How can a small protein cover a surface where greasy side chains lie right beside charged ones? Burying a nonpolar patch is favorable, but a charge stripped of water needs a partner in return. That is the problem posed by this site on an ATP-grasp domain-containing protein, approached here with a 64-residue minibinder. The structures are computer predictions, and every outcome is calculated from the modelled interface, not measured.

The target sequence is: MTLVLPPRLTASARLLRETARRRGLRIAHLPGFDVPEGLRPGACHLHAGPSFADAVASTLDIAPLEAPADWTARLPREFTRRDIRAVPIGEAYGLRRPAFVKSPNDKSIAALVYADGSRLPGPDAVDPGTLVLVSDVILFRTEYRLFLLDGRVHTGSRYAEGGRLRPGPLSAGALTFGAELLSAAGAGLPSAIVVDVGVTDTGAWAVVEANAAWASGCYHSDPGRALDVVLRGAGPAVELGERDRAFVRVTGR

The starting binder sequence is: MSDEDDEEYEEKLKIALRNNPKYNMIFMSDDIPKEEKLKKLDEAYKNGKIPKEAYEFFRKKILS

Here is the predicted structure of the unmutated complex.
Amino acid sequence: MTLVLPPRLTASARLLRETARRRGLRIAHLPGFDVPEGLRPGACHLHAGPSFADAVASTLDIAPLEAPADWTARLPREFTRRDIRAVPIGEAYGLRRPAFVKSPNDKSIAALVYADGSRLPGPDAVDPGTLVLVSDVILFRTEYRLFLLDGRVHTGSRYAEGGRLRPGPLSAGALTFGAELLSAAGAGLPSAIVVDVGVTDTGAWAVVEANAAWASGCYHSDPGRALDVVLRGAGPAVELGERDRAFVRVTGR
Amino acid sequence: MSDEDDEEYEEKLKIALRNNPKYNMIFMSDDIPKEEKLKKLDEAYKNGKIPKEAYEFFRKKILS
């Protein structure tokens, strides 16, 4: 088995590369987005951003898993502590009050608070049918990244505190909330995924967002356990479990 | 020059933008004069209210 990596490596990617080497995986660090001769389809995993994954996954027969675009919009309010809607960006132009707006699984728009819909990228920049998540504005005191595998919190890390990057250990509260979230809503996720959770400024736990495991940094998560989730999250399509088939990323979406 | 510096910068920016909606509202507004935005931005940075990464993002947006 081979772990395929993009030209530019992050600190997490280098840590995962070394962890994969110790586990006996081969490493294919590509100089560009073209698939070289000698890589065998059906024997590869990847850890990279969506653009690289879209360039190589089909040729290498890799099935990258991601959350449904509307997964957070379907969560019970007790898990989000805010209203979240998944709508075409063309409908979001009608917003008349401040909202947080983001792309669900890519970077089609800058993720920030928009004063109203007139501030969003226009139809010349982004197709009006493109889904976006629109939510009430909420603040997080502390944020944690959870690597989820087979319905359990497999590993994770604090990554933010006080609105600043601050890697550190999970708290017991993060583990408890993760378990409750998975019990209530985990059936709507692939077997391997990242979910960010946090404590709001009112002290309540809430989901921040879902992320593809193969595109996620591990911060201070255990590297071996993070790698387990990455490898399942983007591996040989022939090895897909039946439940995961519904969560395979569609290229360019 | 390093990929590590770029990664940390991008993560700090993402976290800052999500958790500072007040400044997003001010600095992304078309209703506030450019010169007033720059003054408020410089004061917020000088006073430690926003990190360097968010300061640079908003400055670029105001001047563009």
């Amino acid at each position: 088995m081979t772990l395929v990596l993009p030209p530019r490596l992050t600190a997490s990617a280098r840590l995962l590369r070394e962890t994969a080497r110790r586990r006996g995986l081969r490493i294919a660090h590509l100089p560009g987005f073209d698939v070289p001769e000698g890589l065998r389809p059906g024997a590869c995993h990847l850890h990279a951003g969506p653009s690289f994954a879209d360039a190589v996954a089909s040729t290498l027969d890799i099935a990258p898993l991601e959350a449904p675009a509307d997964w957070t919009a379907r969560l019970p309010r007790e898990f989000t502590r805010r209203d979240i809607r998944a709508v075409p960006i063309g409908e979001a132009y009608g917003l008349r009050r401040p909202a947080f707006v983001k792309s669900p699984n890519d970077k089609s728009i800058a993720a920030l608070v928009y004063a109203d819909g007139s501030r969003l990228p226009g139809p010349d920049a982004v197709d009006p049918g493109t889904l976006v998540l629109v939510s009430d504005v909420i603040l997080f005191r502390t944020e944690y990244r959870l690597f989820l595998l087979d319905g359990r919190v497999h590993t994770g890390s604090r990554y933010a505190e006080g609105g600043r990057l601050r890697p550190g250990p999970l708290s017991a509260g993060a583990l408890t909330f993760g378990a409750e979230l998975l019990s209530a809503a985990g059936a709507g996720l692939p077997s391997a995924i990242v979910v960010d959770v946090g404590v709001t400024d009112t002290g309540a736990w809430a989901v921040v967002e879902a992320n593809a495991a193969w595109a996620s940094g591990c911060y201070h998560s255990d590297p071996g356990r993070a790698l387990d989730v990455v490898l399942r999250g983007a591996g040989p399509a022939v090895e897909l479990g039946e439940r995961d088939r519904a969560f395979v990323r569609v290229t360019g979406r | 020059m390093s990929d590590e510096d770029d990664e940390e910068y991008e993560e700090k920016l993402k976290i800052a933008l999500r958790n500072n909606p007040k400044y997003n509202m001010i600095f992304m507004s078309d209703d506030i004069p450019k010169e007033e935005k720059l003054k408020k931005l410089d004061e917020a940075y000088k006073n430690g209210k926003i990190p360097k990464e968010a300061y640079e993002f908003f400055r670029k947006k105001i001047l563009s």

Each variant makes its substitutions in the binder and is compared with the current lead, which at first is the starting design.

Is lysine 12 to phenylalanine, together with asparagine 24 to tryptophan, a gain, a loss or neutral for predicted binding? A large loss. In the lead, Lys12 in the first helix rests against target Leu165, and Asn24 in the second helix against target Val113. Aromatic rings might seem good partners for these nonpolar residues, but the variant cannot be placed reliably on the target, and the effects of the two substitutions cannot be separated.

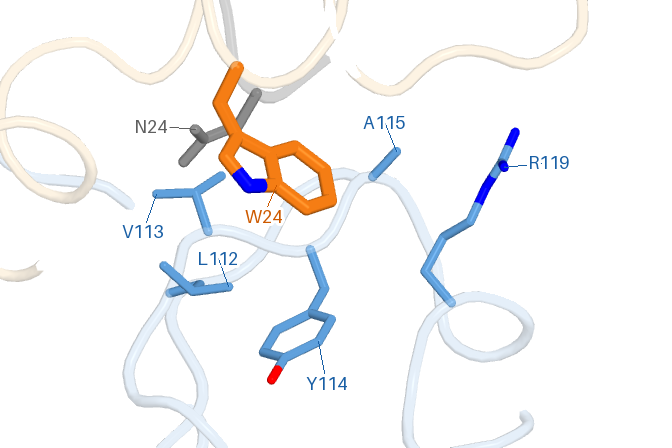
Asparagine 24 to tryptophan near target Leu112, Val113 and Arg119, with the old side chain gray, the new one orange and target residues blue. In every panel, a dashed line is a polar contact in that particular model; the text counts only contacts that most of the models share.

Is there any predicted binding penalty from arginine 18 to tyrosine? Yes, a heavy one. Arg18, in the first helix, lies against target Phe100 and Val208 and forms a salt bridge with target Glu143. The variant has no dependable docked position. Arginine's flexible carbon chain and charged tip probably serve both the greasy and the acidic parts of this spot, which a neutral ring cannot do.

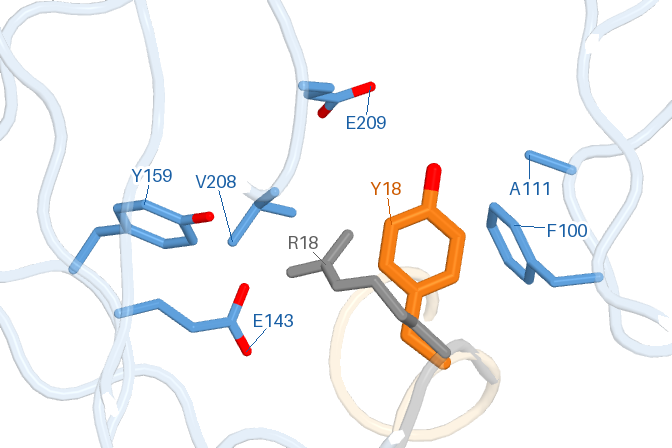
Arginine 18 to tyrosine, with target Phe100, Glu143, Val208 and Glu209.

Is glutamate 4 to leucine, with glutamate 8 to arginine, an upgrade over the current lead? No, it is predicted to be a sideways move. Glu4, in the opening loop, touches target Ala11 and forms a salt bridge with target Arg14, whereas Leu4 only grazes them. Arg8 leans on target Leu165 just as Glu8 does, despite the reversed charge. The salt bridge seems dispensable, unless the substitutions offset each other.

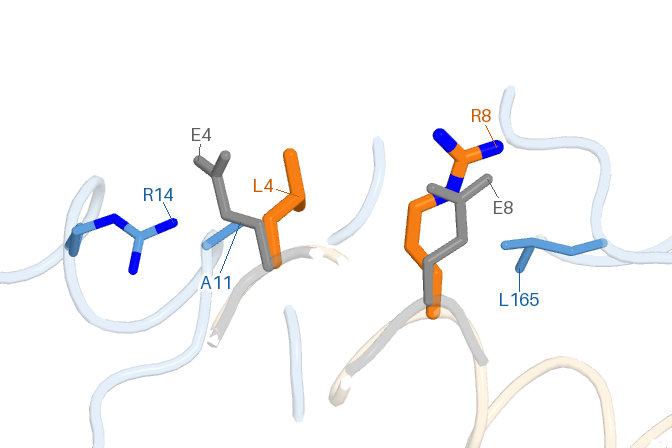
Glutamate 4 to leucine and glutamate 8 to arginine, with target Ala11, Arg14 and Leu165.

Would you expect asparagine 19 to glutamate to destabilise the complex? Yes, the complex is likely destabilised. Asn19, in the first helix, touches target Gly163 and hydrogen-bonds to target Glu143 and the backbone of target Phe140. With glutamate there, the binder's placement becomes uncertain. A longer, negative side chain so close to target Glu143 would plausibly be repelled.

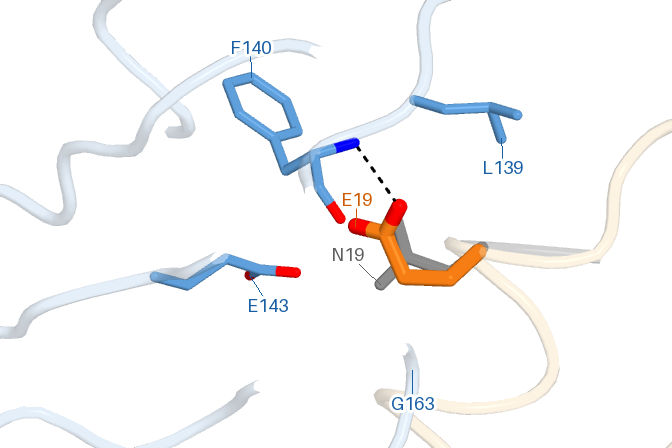
Asparagine 19 to glutamate, with target Leu139, Phe140, Glu143 and Gly163.

Should leucine 17 to tryptophan be labelled a predicted gain, a loss or neutral? A large loss. Leu17, in the first helix, only brushes target Ala111, yet the variant finds no convincing binding mode. So light a contact does not explain the result, though the bulky indole may crowd the interface or the binder's own fold.

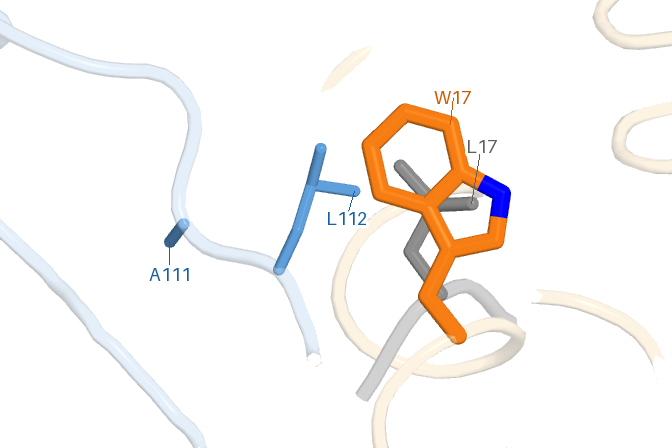
Leucine 17 to tryptophan, with target Ala111 and Leu112.

Does isoleucine 15 to valine, with leucine 17 to serine, carry a predicted binding penalty? Yes, it does. Ile15, in the first helix, nestles among target Tyr159, Ala160, Gly163, Arg164 and Leu165. Valine may fill that space less well, while serine removes most of the nonpolar bulk at position 17. The modelled placement is unreliable, and either substitution could be responsible.

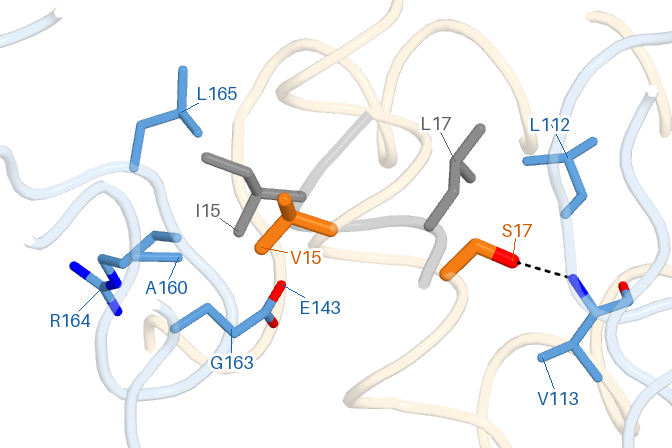
Isoleucine 15 to valine and leucine 17 to serine, with target residues including Leu112, Ala160, Gly163 and Leu165.

Does glutamate 8 to tyrosine, with arginine 18 to isoleucine, upgrade the current lead? No, it is a steep predicted downgrade. Glu8 normally meets target Leu165 and Arg18 pairs with target Glu143, but no trustworthy arrangement emerges for the variant. Like tyrosine at position 18, isoleucine cannot make the salt bridge. That is a reasonable explanation, although Tyr8 may contribute.

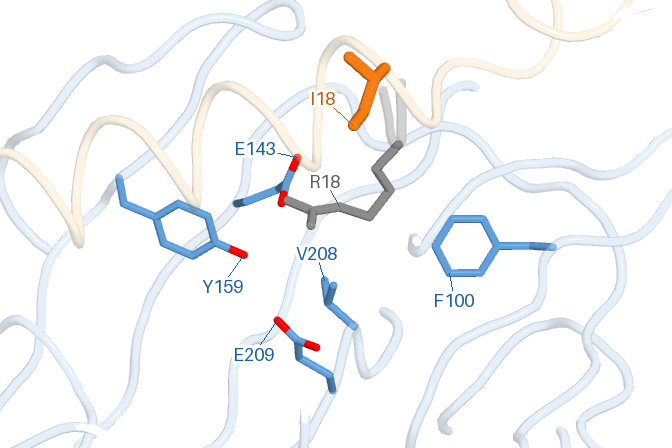
Arginine 18 to isoleucine, with the variant laid onto the earlier design's pose beside target Phe100, Glu143 and Val208.

Should glutamate 11 to methionine, with asparagine 19 to alanine, destabilise the complex? No, the complex is likely to be greatly stabilised. Glu11, in the first helix, touches and hydrogen-bonds to target Tyr219. Met11 gives up that bond but fits against target Tyr159, Leu165 and Tyr219, a patch that should suit a flexible nonpolar chain. Ala19 loses the asparagine's hydrogen bonds and only skims target Leu139 and Gly163.

Elsewhere, binder Glu7 trades a bond to the backbone of target Ala11 for hydrogen bonds to target Thr10 and Ser12, and binder Phe57 reaches target Ala110. Neither substitution can be credited alone, and both are carried forward in the new lead.

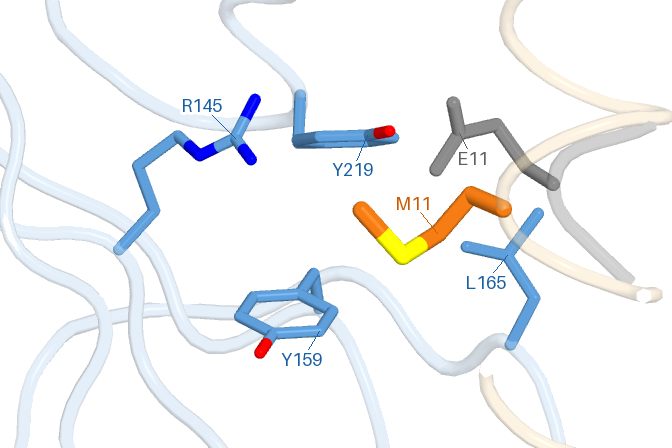
Glutamate 11 to methionine, with target Arg145, Tyr159, Leu165 and Tyr219.

Is leucine 17 to phenylalanine a gain, a loss or neutral in predicted binding? A large loss. In the current lead Leu17 sits against target Leu112, and Phe17 does too. Farther away, binder Asp6 loses its salt bridge with target Arg8, and binder Glu7 exchanges its bonds to target Thr10 and Ser12 for one to the backbone of target Gly217. The ring may shift how the whole helix sits.

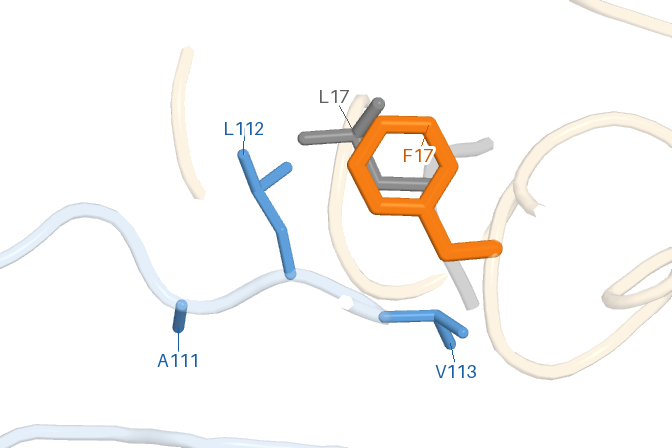
Leucine 17 to phenylalanine, with target Ala111, Leu112 and Val113.

Any predicted binding penalty from lysine 14 to isoleucine, with phenylalanine 57 to tyrosine? Yes, a severe one. Lys14, in the first helix, forms a salt bridge with target Glu209 while lying near the like charge of target Arg145. Ile14 makes no lasting contact. Phe57, in the fourth helix, covers target Ala110 and Leu112, but Tyr57 hardly reaches the leucine. Removing the possible repulsion does not appear to repay these losses, whichever matters more.

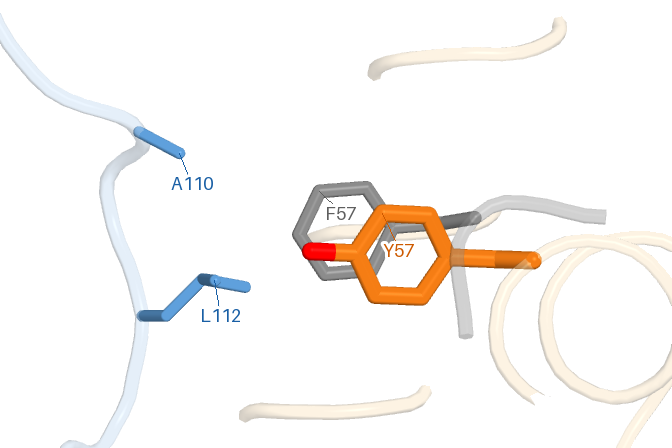
Phenylalanine 57 to tyrosine, with target Ala110 and Leu112.

Is aspartate 31 to lysine an upgrade over the current lead? Yes, it is a predicted upgrade. Neither side chain at this loop position stays in touch with the target, so contacts do not explain the gain. The reversed charge might act at longer range or on the loop's shape. Lys31 joins Met11 and Ala19 in the lead.

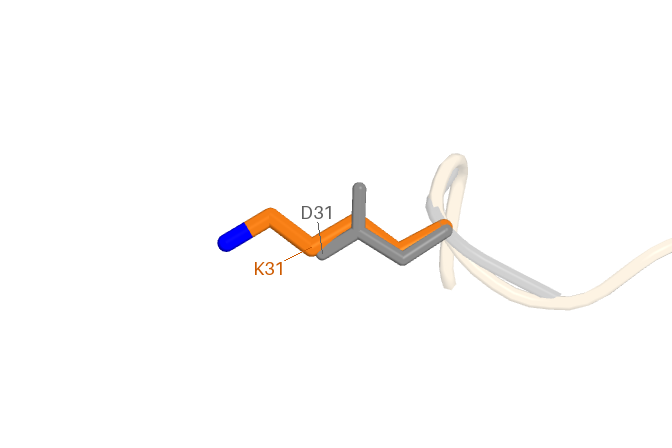
Aspartate 31 to lysine, with no target residue near enough to be drawn.

Would you expect lysine 12 to tyrosine to destabilise the complex? Yes, it is likely to be strongly destabilised. Lys12 lies along target Leu165, while the tyrosine variant settles into no credible position. Both variants with a ring here fare badly, and this one isolates the change. A flexible, charged side chain may suit the position better than a rigid aromatic.

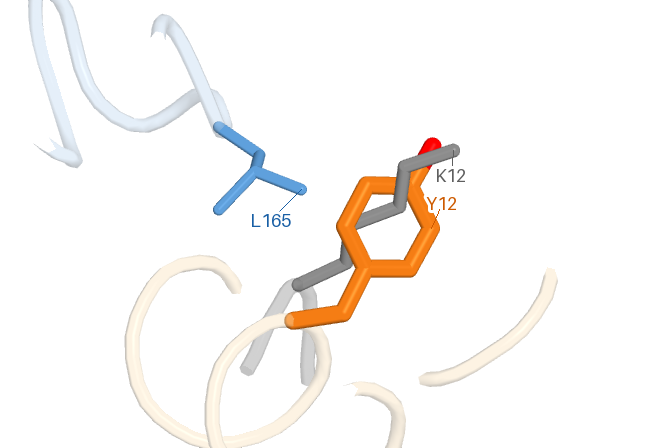
Lysine 12 to tyrosine, with target Leu165.

Does asparagine 24 to serine count as a gain, a loss or neutral for predicted binding? Neutral. Asn24 now touches target Leu112 and Val113. Ser24 keeps the leucine contact and hydrogen-bonds to the valine's backbone, apparently an even exchange. The lead retains asparagine.

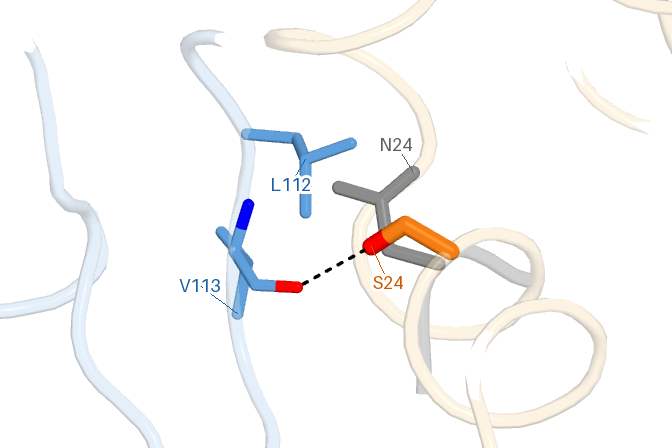
Asparagine 24 to serine, with target Leu112 and Val113.

Is a binding penalty predicted for aspartate 6 to tryptophan? Yes, there is a penalty. Asp6, early in the first helix, forms a salt bridge with target Arg8. Trp6 rests against the same arginine, and binder Met28 gains contact with target Arg119, but these contacts seem a poor replacement for the charge pair.

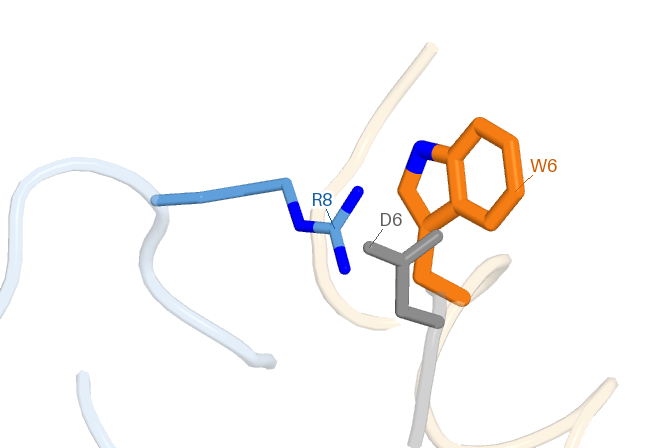
Aspartate 6 to tryptophan, with target Arg8.

Is glutamate 7 to tryptophan, with leucine 17 to valine, an upgrade for the lead? No, it is a major predicted downgrade. Trp7 still touches target Thr10 but lacks the glutamate's hydrogen bonds to target Thr10 and Ser12. Val17 keeps contact with target Leu112. Meanwhile, binder Asp6 loses its salt bridge, and binder Glu8 and Met11 part from target Leu165. The helix seems to shift, and either substitution could be the cause.

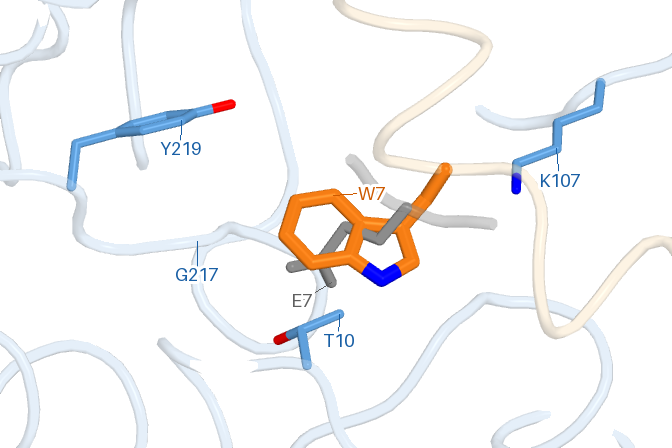
Glutamate 7 to tryptophan, with the old binder laid onto the new pose beside target Thr10, Lys107, Gly217 and Tyr219.

Should aspartate 5 to glutamate, with proline 51 to valine, destabilise the complex? Yes, it is likely destabilised. Asp5, in the opening loop, touches target Thr10 and hydrogen-bonds to the backbone of target Ala11. Glu5 has the same charge but holds no contact, perhaps because it is too long. Pro51 and Val51 both just skim target Arg164, though removing proline could also loosen that binder loop.

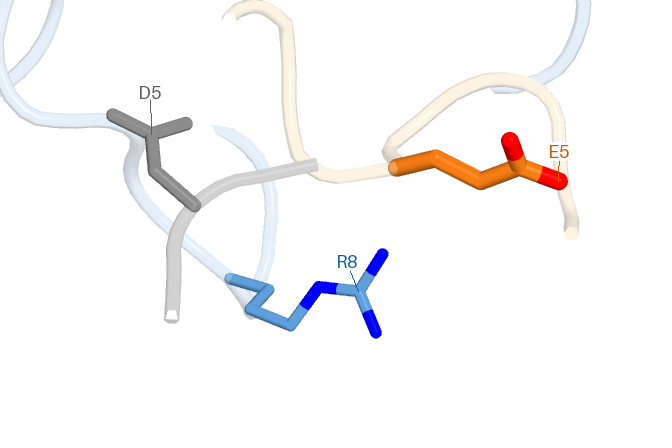
Aspartate 5 to glutamate, with the old binder laid onto the new pose beside target Arg8.

Is methionine 11 to leucine, with methionine 28 to leucine, a predicted gain, a loss or neutral? A large loss. Leu11 still meets target Leu165 and Tyr219 but misses target Tyr159. In the second helix, Leu28 keeps the backbone hydrogen bond to target Arg119 but loses the methionine's contact with target Leu112. Methionine's longer, unbranched chain may matter at either position or both.

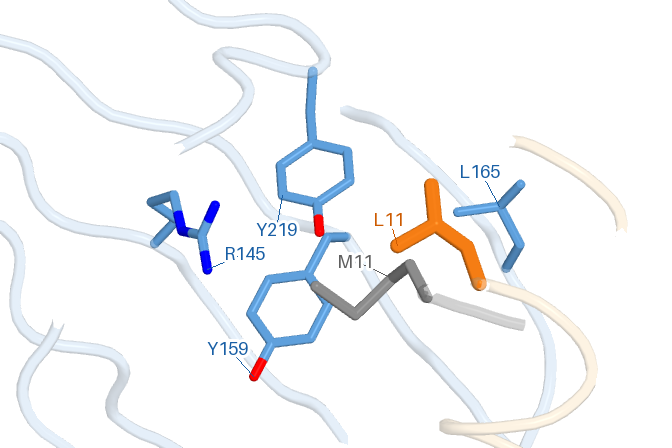
Methionine 11 to leucine, with target Arg145, Tyr159, Leu165 and Tyr219.

The best design overall combines glutamate 11 to methionine, asparagine 19 to alanine and aspartate 31 to lysine. Its interface is modelled with confidence, and it is predicted to bind far better than the starting design.

Its sequence is: MSDEDDEEYEMKLKIALRANPKYNMIFMSDKIPKEEKLKKLDEAYKNGKIPKEAYEFFRKKILS

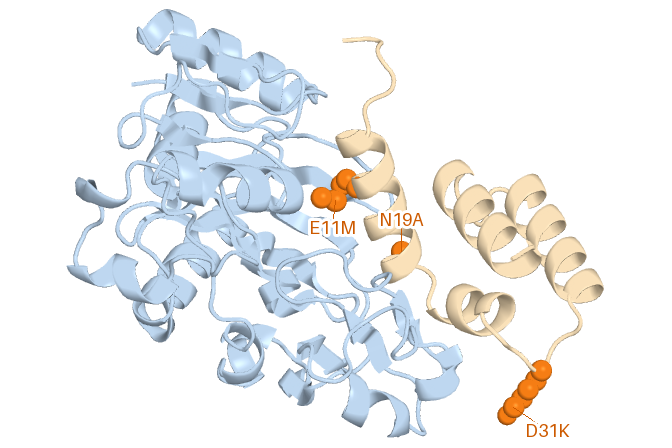
The whole final complex, with the target pale blue, the binder pale orange and side chains that differ from the start as orange spheres.

What does this target want from a binder? The predictions favor a first helix that matches both kinds of chemistry. Binder Met11 and Ile15 supply nonpolar side chains to the patch around target Tyr159 and Leu165, while binder Arg18 and Lys14 supply positive charges to target Glu143 and Glu209. At the binder's N-terminal end, Asp5 and Glu7 hydrogen-bond to the target's Thr10 to Ser12 stretch, and Asp6 pairs with target Arg8. Binder Leu17, Met28 and Phe57 cover target Leu112, with binder Pro21 and Met25, both untested, against target Val113. Several of these preferences rest only on paired substitutions.

The predictions also favor alanine at binder position 19 alongside Met11, lysine at 31, and a small polar residue at 24. They argue against aromatic rings at binder positions 6, 12, 17 and 18, and against a negative charge at 19. On this surface, added bulk is not predicted to make up for a lost charge pair or a disturbed fit.